Design review of a minibinder against a Methanosarcina ATP-dependent DNA helicase

Target sequence, possibly one domain of the helicase: MTEWLEYFLFGIAVEISRVEKTVLKLSSDRSMKDKFGQIGLSSRQIKAIEYLKENGKITSNEYQEICDVSQPTANRDIQDMLDKKLLKQNGKIGQQVIYVLNF

Starting binder, 84 residues: SNQVYEELYDVMVKALKLAADVSEGKFDSYSSVINDYQSYINTGKRLHREAYDSPELQAAIQSLINALEYYKQKAKEEKAIADN

Modelled complex:
Amino acid sequence: MTEWLEYFLFGIAVEISRVEKTVLKLSSDRSMKDKFGQIGLSSRQIKAIEYLKENGKITSNEYQEICDVSQPTANRDIQDMLDKKLLKQNGKIGQQVIYVLNF
Amino acid sequence: SNQVYEELYDVMVKALKLAADVSEGKFDSYSSVINDYQSYINTGKRLHREAYDSPELQAAIQSLINALEYYKQKAKEEKAIADN
């Protein structure tokens, strides 16, 4: 009941990402491809959300390890998820910002 | 640019934003959420008809419609619980 509502945004975002993949394949308009590419989540971001569902929180360092990416890439992916309201900041551990799913 | 793609982009962004608002409790009522998703579904069905020349695009739009229907139904279930 309330639990599924807490994951409501994640479910929609995953389904939208599937539609995005098809549109990216079909569109010849580069501007439209760029716009659609910004809606959905990458495979990296989906992997990070699955980690968050199990662990409750994530830091940029953890994202880098989980997704095997550089710090700038991790920060861009996290900022994208913040902008989409999928994540929110939830304090710090030392100098590390803690991110959680935005329920 | 194709009008179908532009309108599809718009409805997908709106649906995602509404889902974000719902997850944060930032919505007026379950009825409002249900009505908004119904509006997005109606747009999706029109876009599906307008994509007649691309079965692959039609399939993608149908997948979006199915997802919107699923989450609308979940909002209806939550409303029914809240009303009791």

The site is a largely hydrophobic, helical surface. The binder's first helix lies along target Phe8, Leu9, Ile12, Ile16, Val19, Val23, Met32, Phe36 and Ile39. Its second helix touches Phe8, and its third runs from target Lys25 and Leu26 past Glu15 to Trp4 and Met1. All structures and effects on binding here are computational predictions, not measurements.

The first candidate carries L18M and should bind the target more tightly than the starting design. Neither leucine nor methionine makes a steady target contact from this first-helix position, so the contacts do not explain the gain. L18M is carried forward.

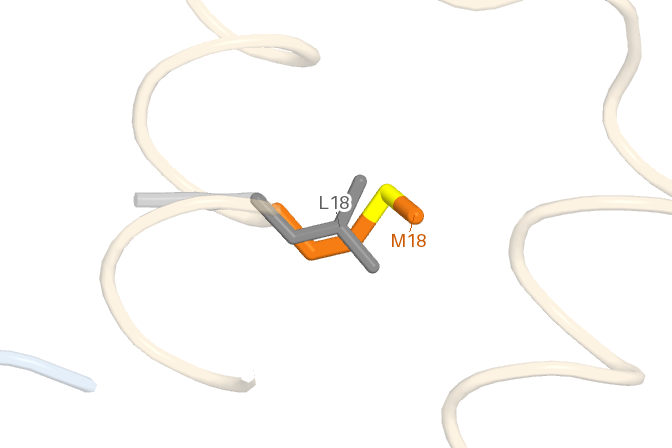
L18M, with no target residue near enough to draw; close-ups show the old side chain in gray, the new in orange and target residues in blue. Only one of the repeated predictions is pictured each time, with dashes for its possible hydrogen bonds; the text counts only contacts that most of the models share.

With Y37L and L57A, predicted association is disfavored relative to the best design so far. In the second helix, binder Tyr37 reaches target Phe8 and Ile12, while leucine keeps only Phe8. Position 57 remains at the fringe, near target Leu26. Reduced hydrophobic coverage may outweigh a new hydrogen bond from binder Asn2 to target Asp29, though neither edit is isolated. Both are dropped.

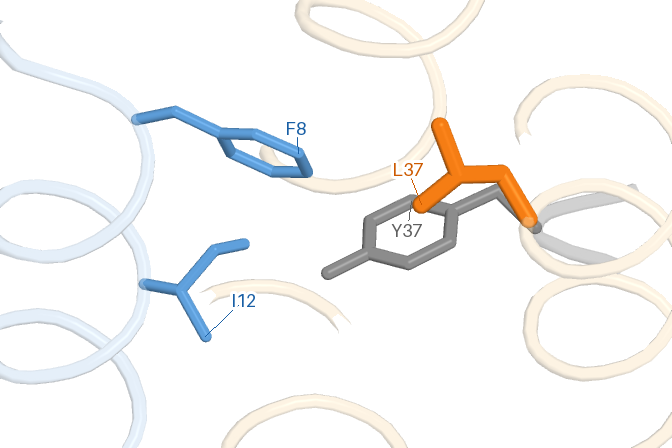
Y37L beside target Phe8 and Ile12.

Together, A20V, R49K and K74R are predicted to be neutral for binding. Binder position 20 trades contact with target Leu9 for Lys85, position 49 stays off the interface, and arginine rests on target Trp4 as lysine does. Binder Tyr71 gains a hydrogen bond to the backbone of target Tyr7 without evident benefit. The set is not kept.

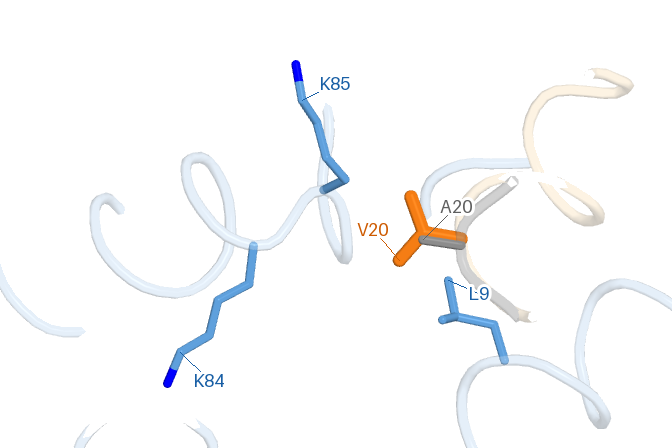
A20V with target Leu9, Lys84 and Lys85.

Judged against the best design so far, M12H, L16Q and E56K confer greatly diminished predicted binding, and the complex cannot be modelled reliably. Before the edits, binder Met12 and Leu16 cover a hydrophobic patch around target Ile16, and binder Glu56 forms a salt bridge with target Lys25. Polar groups on that patch and a lysine facing a lysine are both plausible causes. All are discarded.

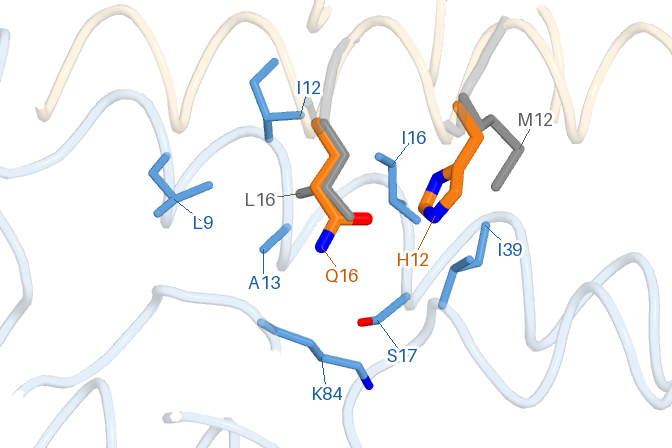
M12H and L16Q, laid onto the earlier design's pose, near target Ile12, Ala13, Ile16 and Ile39.

The A60M, Y71L, K74A variant should bind far less tightly than the best design so far, and is set aside. Its placement is uncertain, leaving only the old contacts as a guide. Binder Ala60 sits against target Thr22, Tyr71 spans target Trp4, Phe8, Gly11 and Ile12, and Lys74 lies on Trp4. Methionine may crowd the first spot, while the shorter side chains may uncover the aromatic patch.

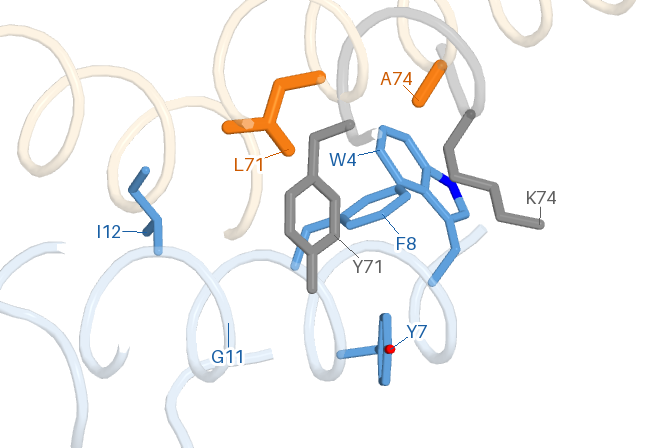
Y71L and K74A with target Trp4, Tyr7, Phe8, Gly11 and Ile12.

For the binder carrying Y5F, M12I and S54L, predicted association is strongly disfavored, with no dependable binding geometry. The edits remove the hydroxyl from binder Tyr5, which contacts target Val23 and Met32, put a branched residue at position 12 near target Ile16, and enlarge a loop serine that skims target Leu26. Isoleucine may fit poorly where flexible methionine adapts, but the causes cannot be separated. None is kept.

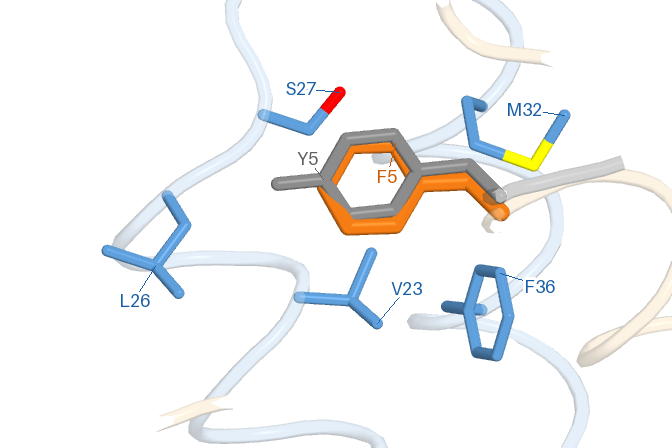
Y5F among target Val23, Leu26, Ser27, Met32 and Phe36.

For binding, N2R with A67W is predicted to be detrimental. Binder Arg2 turns a glancing contact with target Asp29 into a salt bridge, and Trp67 adds a hydrogen bond to target Glu15, which alanine simply rests against. However, binder Glu6 loses its salt bridge to target Lys35, and binder Tyr37 loses target Ile12. The new bonds may come at the expense of the wider fit. The pair is dropped.

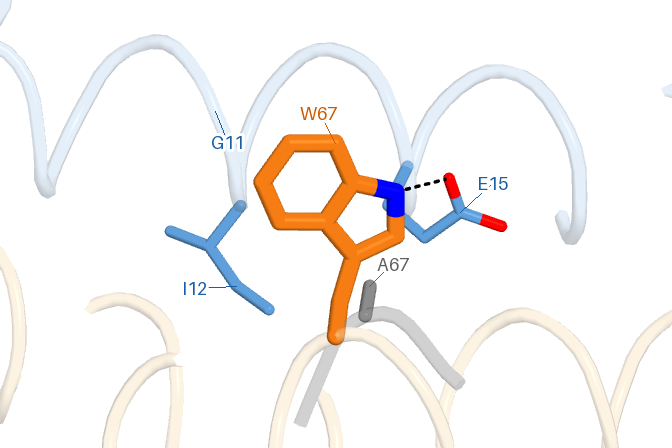
A67W next to target Gly11, Ile12 and Glu15.

Against the best design so far, Y9T, A20N and L68R bring a large predicted loss of binding and no trustworthy model of the complex. Binder Tyr9 covers target Lys35, Phe36 and Ile39, a span threonine is probably too short to match. The other edits put polar groups at positions 20 and 68, beside target Leu9 and Ile12 respectively, which may add to the cost. None goes forward.

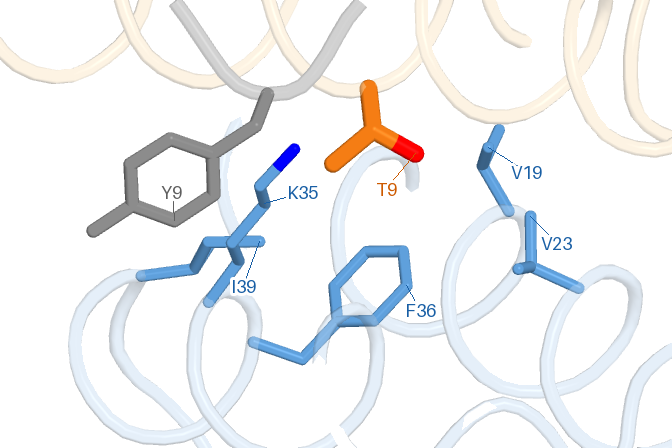
Y9T facing target Lys35, Phe36 and Ile39.

The M12A, A19G variant should bind more tightly than the best design so far. Both first-helix edits reduce contact. Binder Met12 touches target Ile16, Val19, Phe36 and Ile39, whereas alanine keeps only Ile16. Binder Ala19 nestles against target Phe8, Leu9 and Ile12, whereas glycine just grazes the first two. Less bulk may let the helix seat more comfortably, although the contacts do not establish this. Both are carried forward.

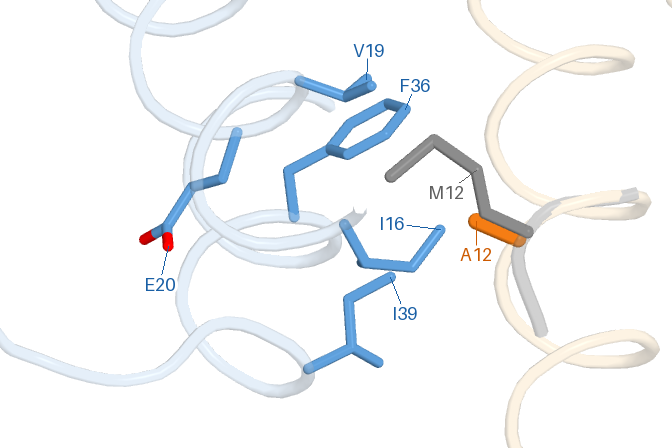
M12A with target Ile16, Val19, Phe36 and Ile39.

With A75L alone, association is predicted to be disfavored relative to the best design so far. In the third helix, alanine hardly reaches target Trp4, while leucine engages both Trp4 and Phe8. Meanwhile, binder Ala20 loses target Lys85. The added bulk may shift the binder enough to offset the local hydrophobic gain. Alanine stays.

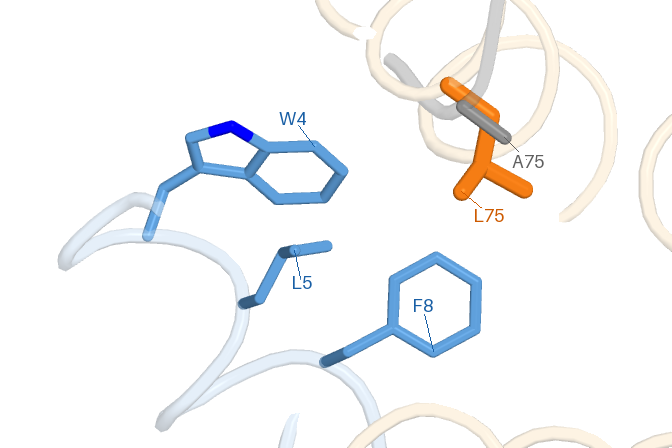
A75L beside target Trp4, Leu5 and Phe8.

The combination of L8I, K74L and E78Y is predicted to be highly detrimental, leaving the binder's position unresolved. In the best design so far, binder Leu8 meets target Val19 and Phe36, Lys74 lies on target Trp4, and Glu78 hydrogen-bonds to target Thr2 while touching Trp4 and Leu5. Altered branching at position 8 or the loss of long, charged side chains near the target's N-terminus could be responsible. All are dropped.

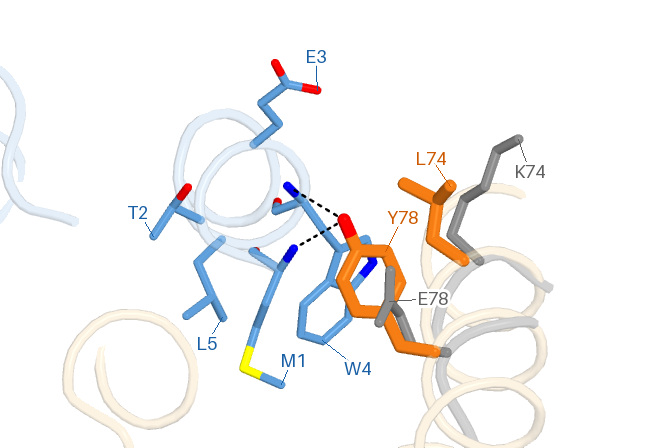
E78Y and K74L near target Met1, Thr2, Trp4 and Leu5.

Judged against the best design so far, A20Q, V33T and E56L confer much weaker predicted binding, with no reliable docked structure. Polar groups replace binder Ala20, beside target Leu9 and Lys85, and binder Val33, at the edge of target Phe8. Leucine at position 56 cannot form the salt bridge with target Lys25. Each is a plausible liability, and the set is discarded.

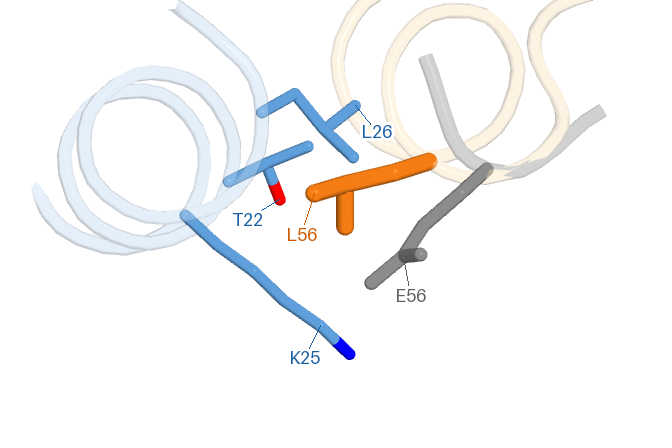
E56L, laid onto the earlier design's pose, with target Thr22, Lys25 and Leu26.

The A20V, S23A, K74R variant should bind more tightly than the best design so far. Binder Val20 keeps alanine's contacts with target Leu9 and Lys85, and Arg74 stays on target Trp4. Binder Ser23 only brushes target Leu9, Lys85, Asn102 and Phe103, whereas alanine settles against Leu9, a suitable partner for its methyl group. A20V and K74R appeared in an earlier neutral set, which hints at S23A, but the background has also changed. All three are carried forward.

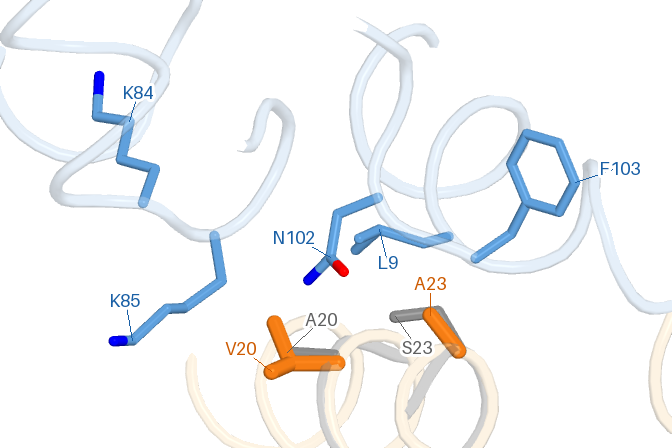
A20V and S23A with target Leu9, Lys85, Asn102 and Phe103.

For the binder carrying Y37L, A67E and L68F, predicted association is favored over the best design so far. Binder Leu37 retains tyrosine's contact with target Phe8, and binder Met18 now joins it. Yet Glu67 puts a negative charge beside target Glu15, Phe68 lacks leucine's faint contact with target Ile12, and binder Leu16 and Leu64 lose target Ile12 and Ile16 respectively. The contacts do not readily explain the improvement. All three are kept, including Y37L, which fared worse in different company.

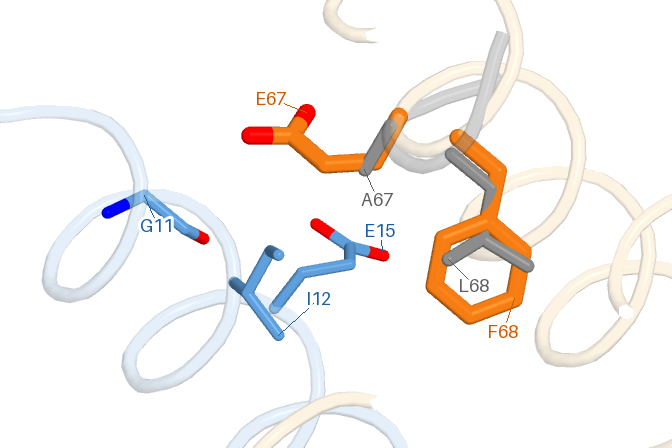
A67E and L68F near target Gly11, Ile12 and Glu15.

For binding, Q38N is predicted to be neutral. Neither amide has a steady target contact from this second-helix position, so shortening the side chain plausibly matters little. Gln38 stays.

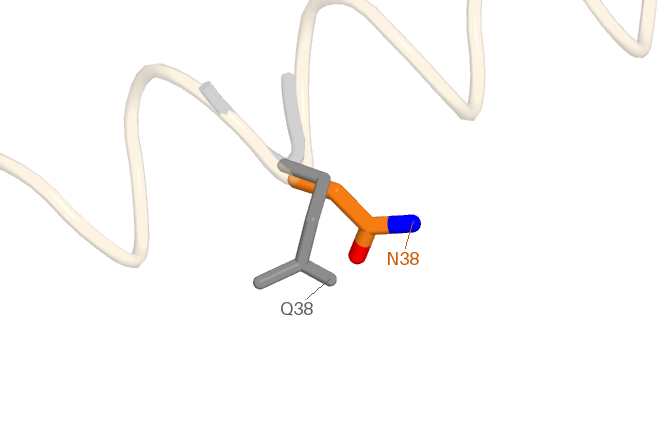
Q38N, with no target residue close enough to be drawn.

Against the best design so far, Q38N, Y70F and I81A confer essentially no change in predicted binding. Binder positions 38 and 70 are off the interface before and after. Alanine at 81 gives up isoleucine's contact with target Met1, while binder Tyr30 picks up target Leu5. The Met1 contact seems dispensable, or is compensated. The edits are not kept.

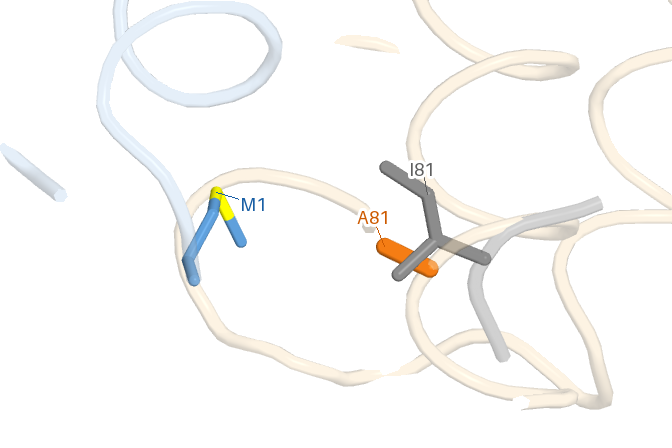
I81A beside target Met1.

The A12N variant should bind less tightly than the best design so far. Asparagine keeps alanine's contact with target Ile16 and adds Ile39, but brings an amide onto a hydrophobic patch without gaining a hydrogen bond to the target. The cost of shedding its water probably exceeds the value of the extra contact. Ala12 stays.

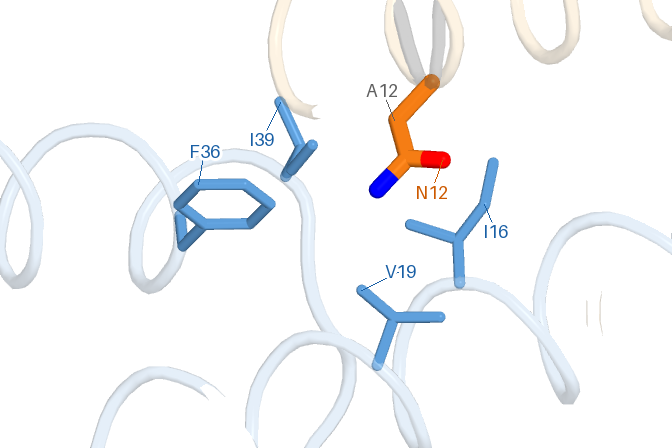
A12N among target Ile16, Val19, Phe36 and Ile39.

With S63Y and E67N, predicted association is on par with the best design so far. Binder Asn67 still touches target Glu15 and removes the like-charge pairing. However, Tyr63 gives up serine's hydrogen bond to Glu15 and leans on target Arg18 instead. The effects may cancel, or both may be small. Neither edit is adopted.

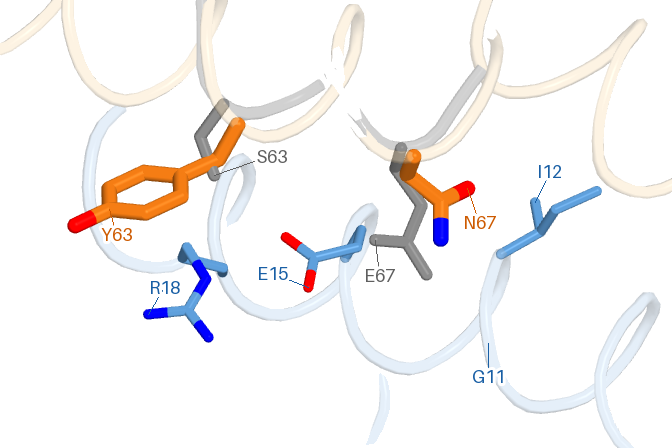
E67N and S63Y with target Glu15 and Arg18.

Y71F is predicted to be neutral for binding. The binder's ring loses its hydrogen bond to the backbone of target Tyr7 and its contact with Ile12, but keeps Phe8 and Gly11 and gains Trp4. This suggests that aromatic coverage matters more here than the hydroxyl. Tyr71 stays.

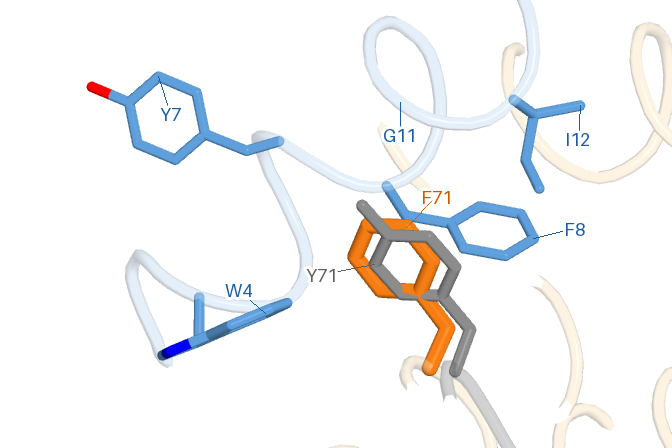
Y71F with target Trp4, Tyr7, Phe8, Gly11 and Ile12.

The best design overall carries M12A, L18M, A19G, A20V, S23A, Y37L, A67E, L68F and K74R. It is predicted to bind far better than the starting design, with a confidently modelled interface.

Final sequence: SNQVYEELYDVAVKALKMGVDVAEGKFDSYSSVINDLQSYINTGKRLHREAYDSPELQAAIQSLINEFEYYKQRAKEEKAIADN

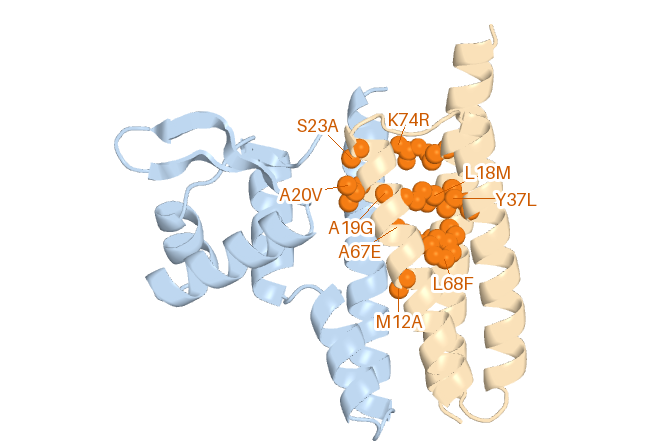
The final complex, with the target in pale blue, the binder in pale orange and side chains that differ from the start as orange spheres.

The predictions favor a closely fitting, nonpolar first helix. Binder Tyr5, Leu8, Tyr9, Val13 and Leu16 cover the target's hydrophobic stretch from Ala13 to Ile39. Small residues are favored at binder positions 12 and 19, judged as a pair, and compact nonpolar ones at 20 and 23, against target Leu9. Target Phe8 is surrounded by binder Met18, Val22, Val33, Leu37 and an aromatic ring at 71, where tyrosine and phenylalanine serve about equally.

At the edges, the favored designs keep a long basic side chain at binder position 74 against target Trp4, and Glu56 paired with target Lys25. Every candidate that gives up either is predicted to bind much worse, though always with other edits present. The final model also joins binder Asn2, Glu6, Glu24 and Ser63 to target Asp29, Lys35, Asn102 and Glu15 respectively through polar bonds. Binder positions 38, 70 and 81 appear tolerant.

The predictions argue against polar side chains on the hydrophobic face and against extra bulk at binder position 75. The clearest evidence comes from the single edits A12N and A75L, each of which adds target contact yet weakens predicted binding.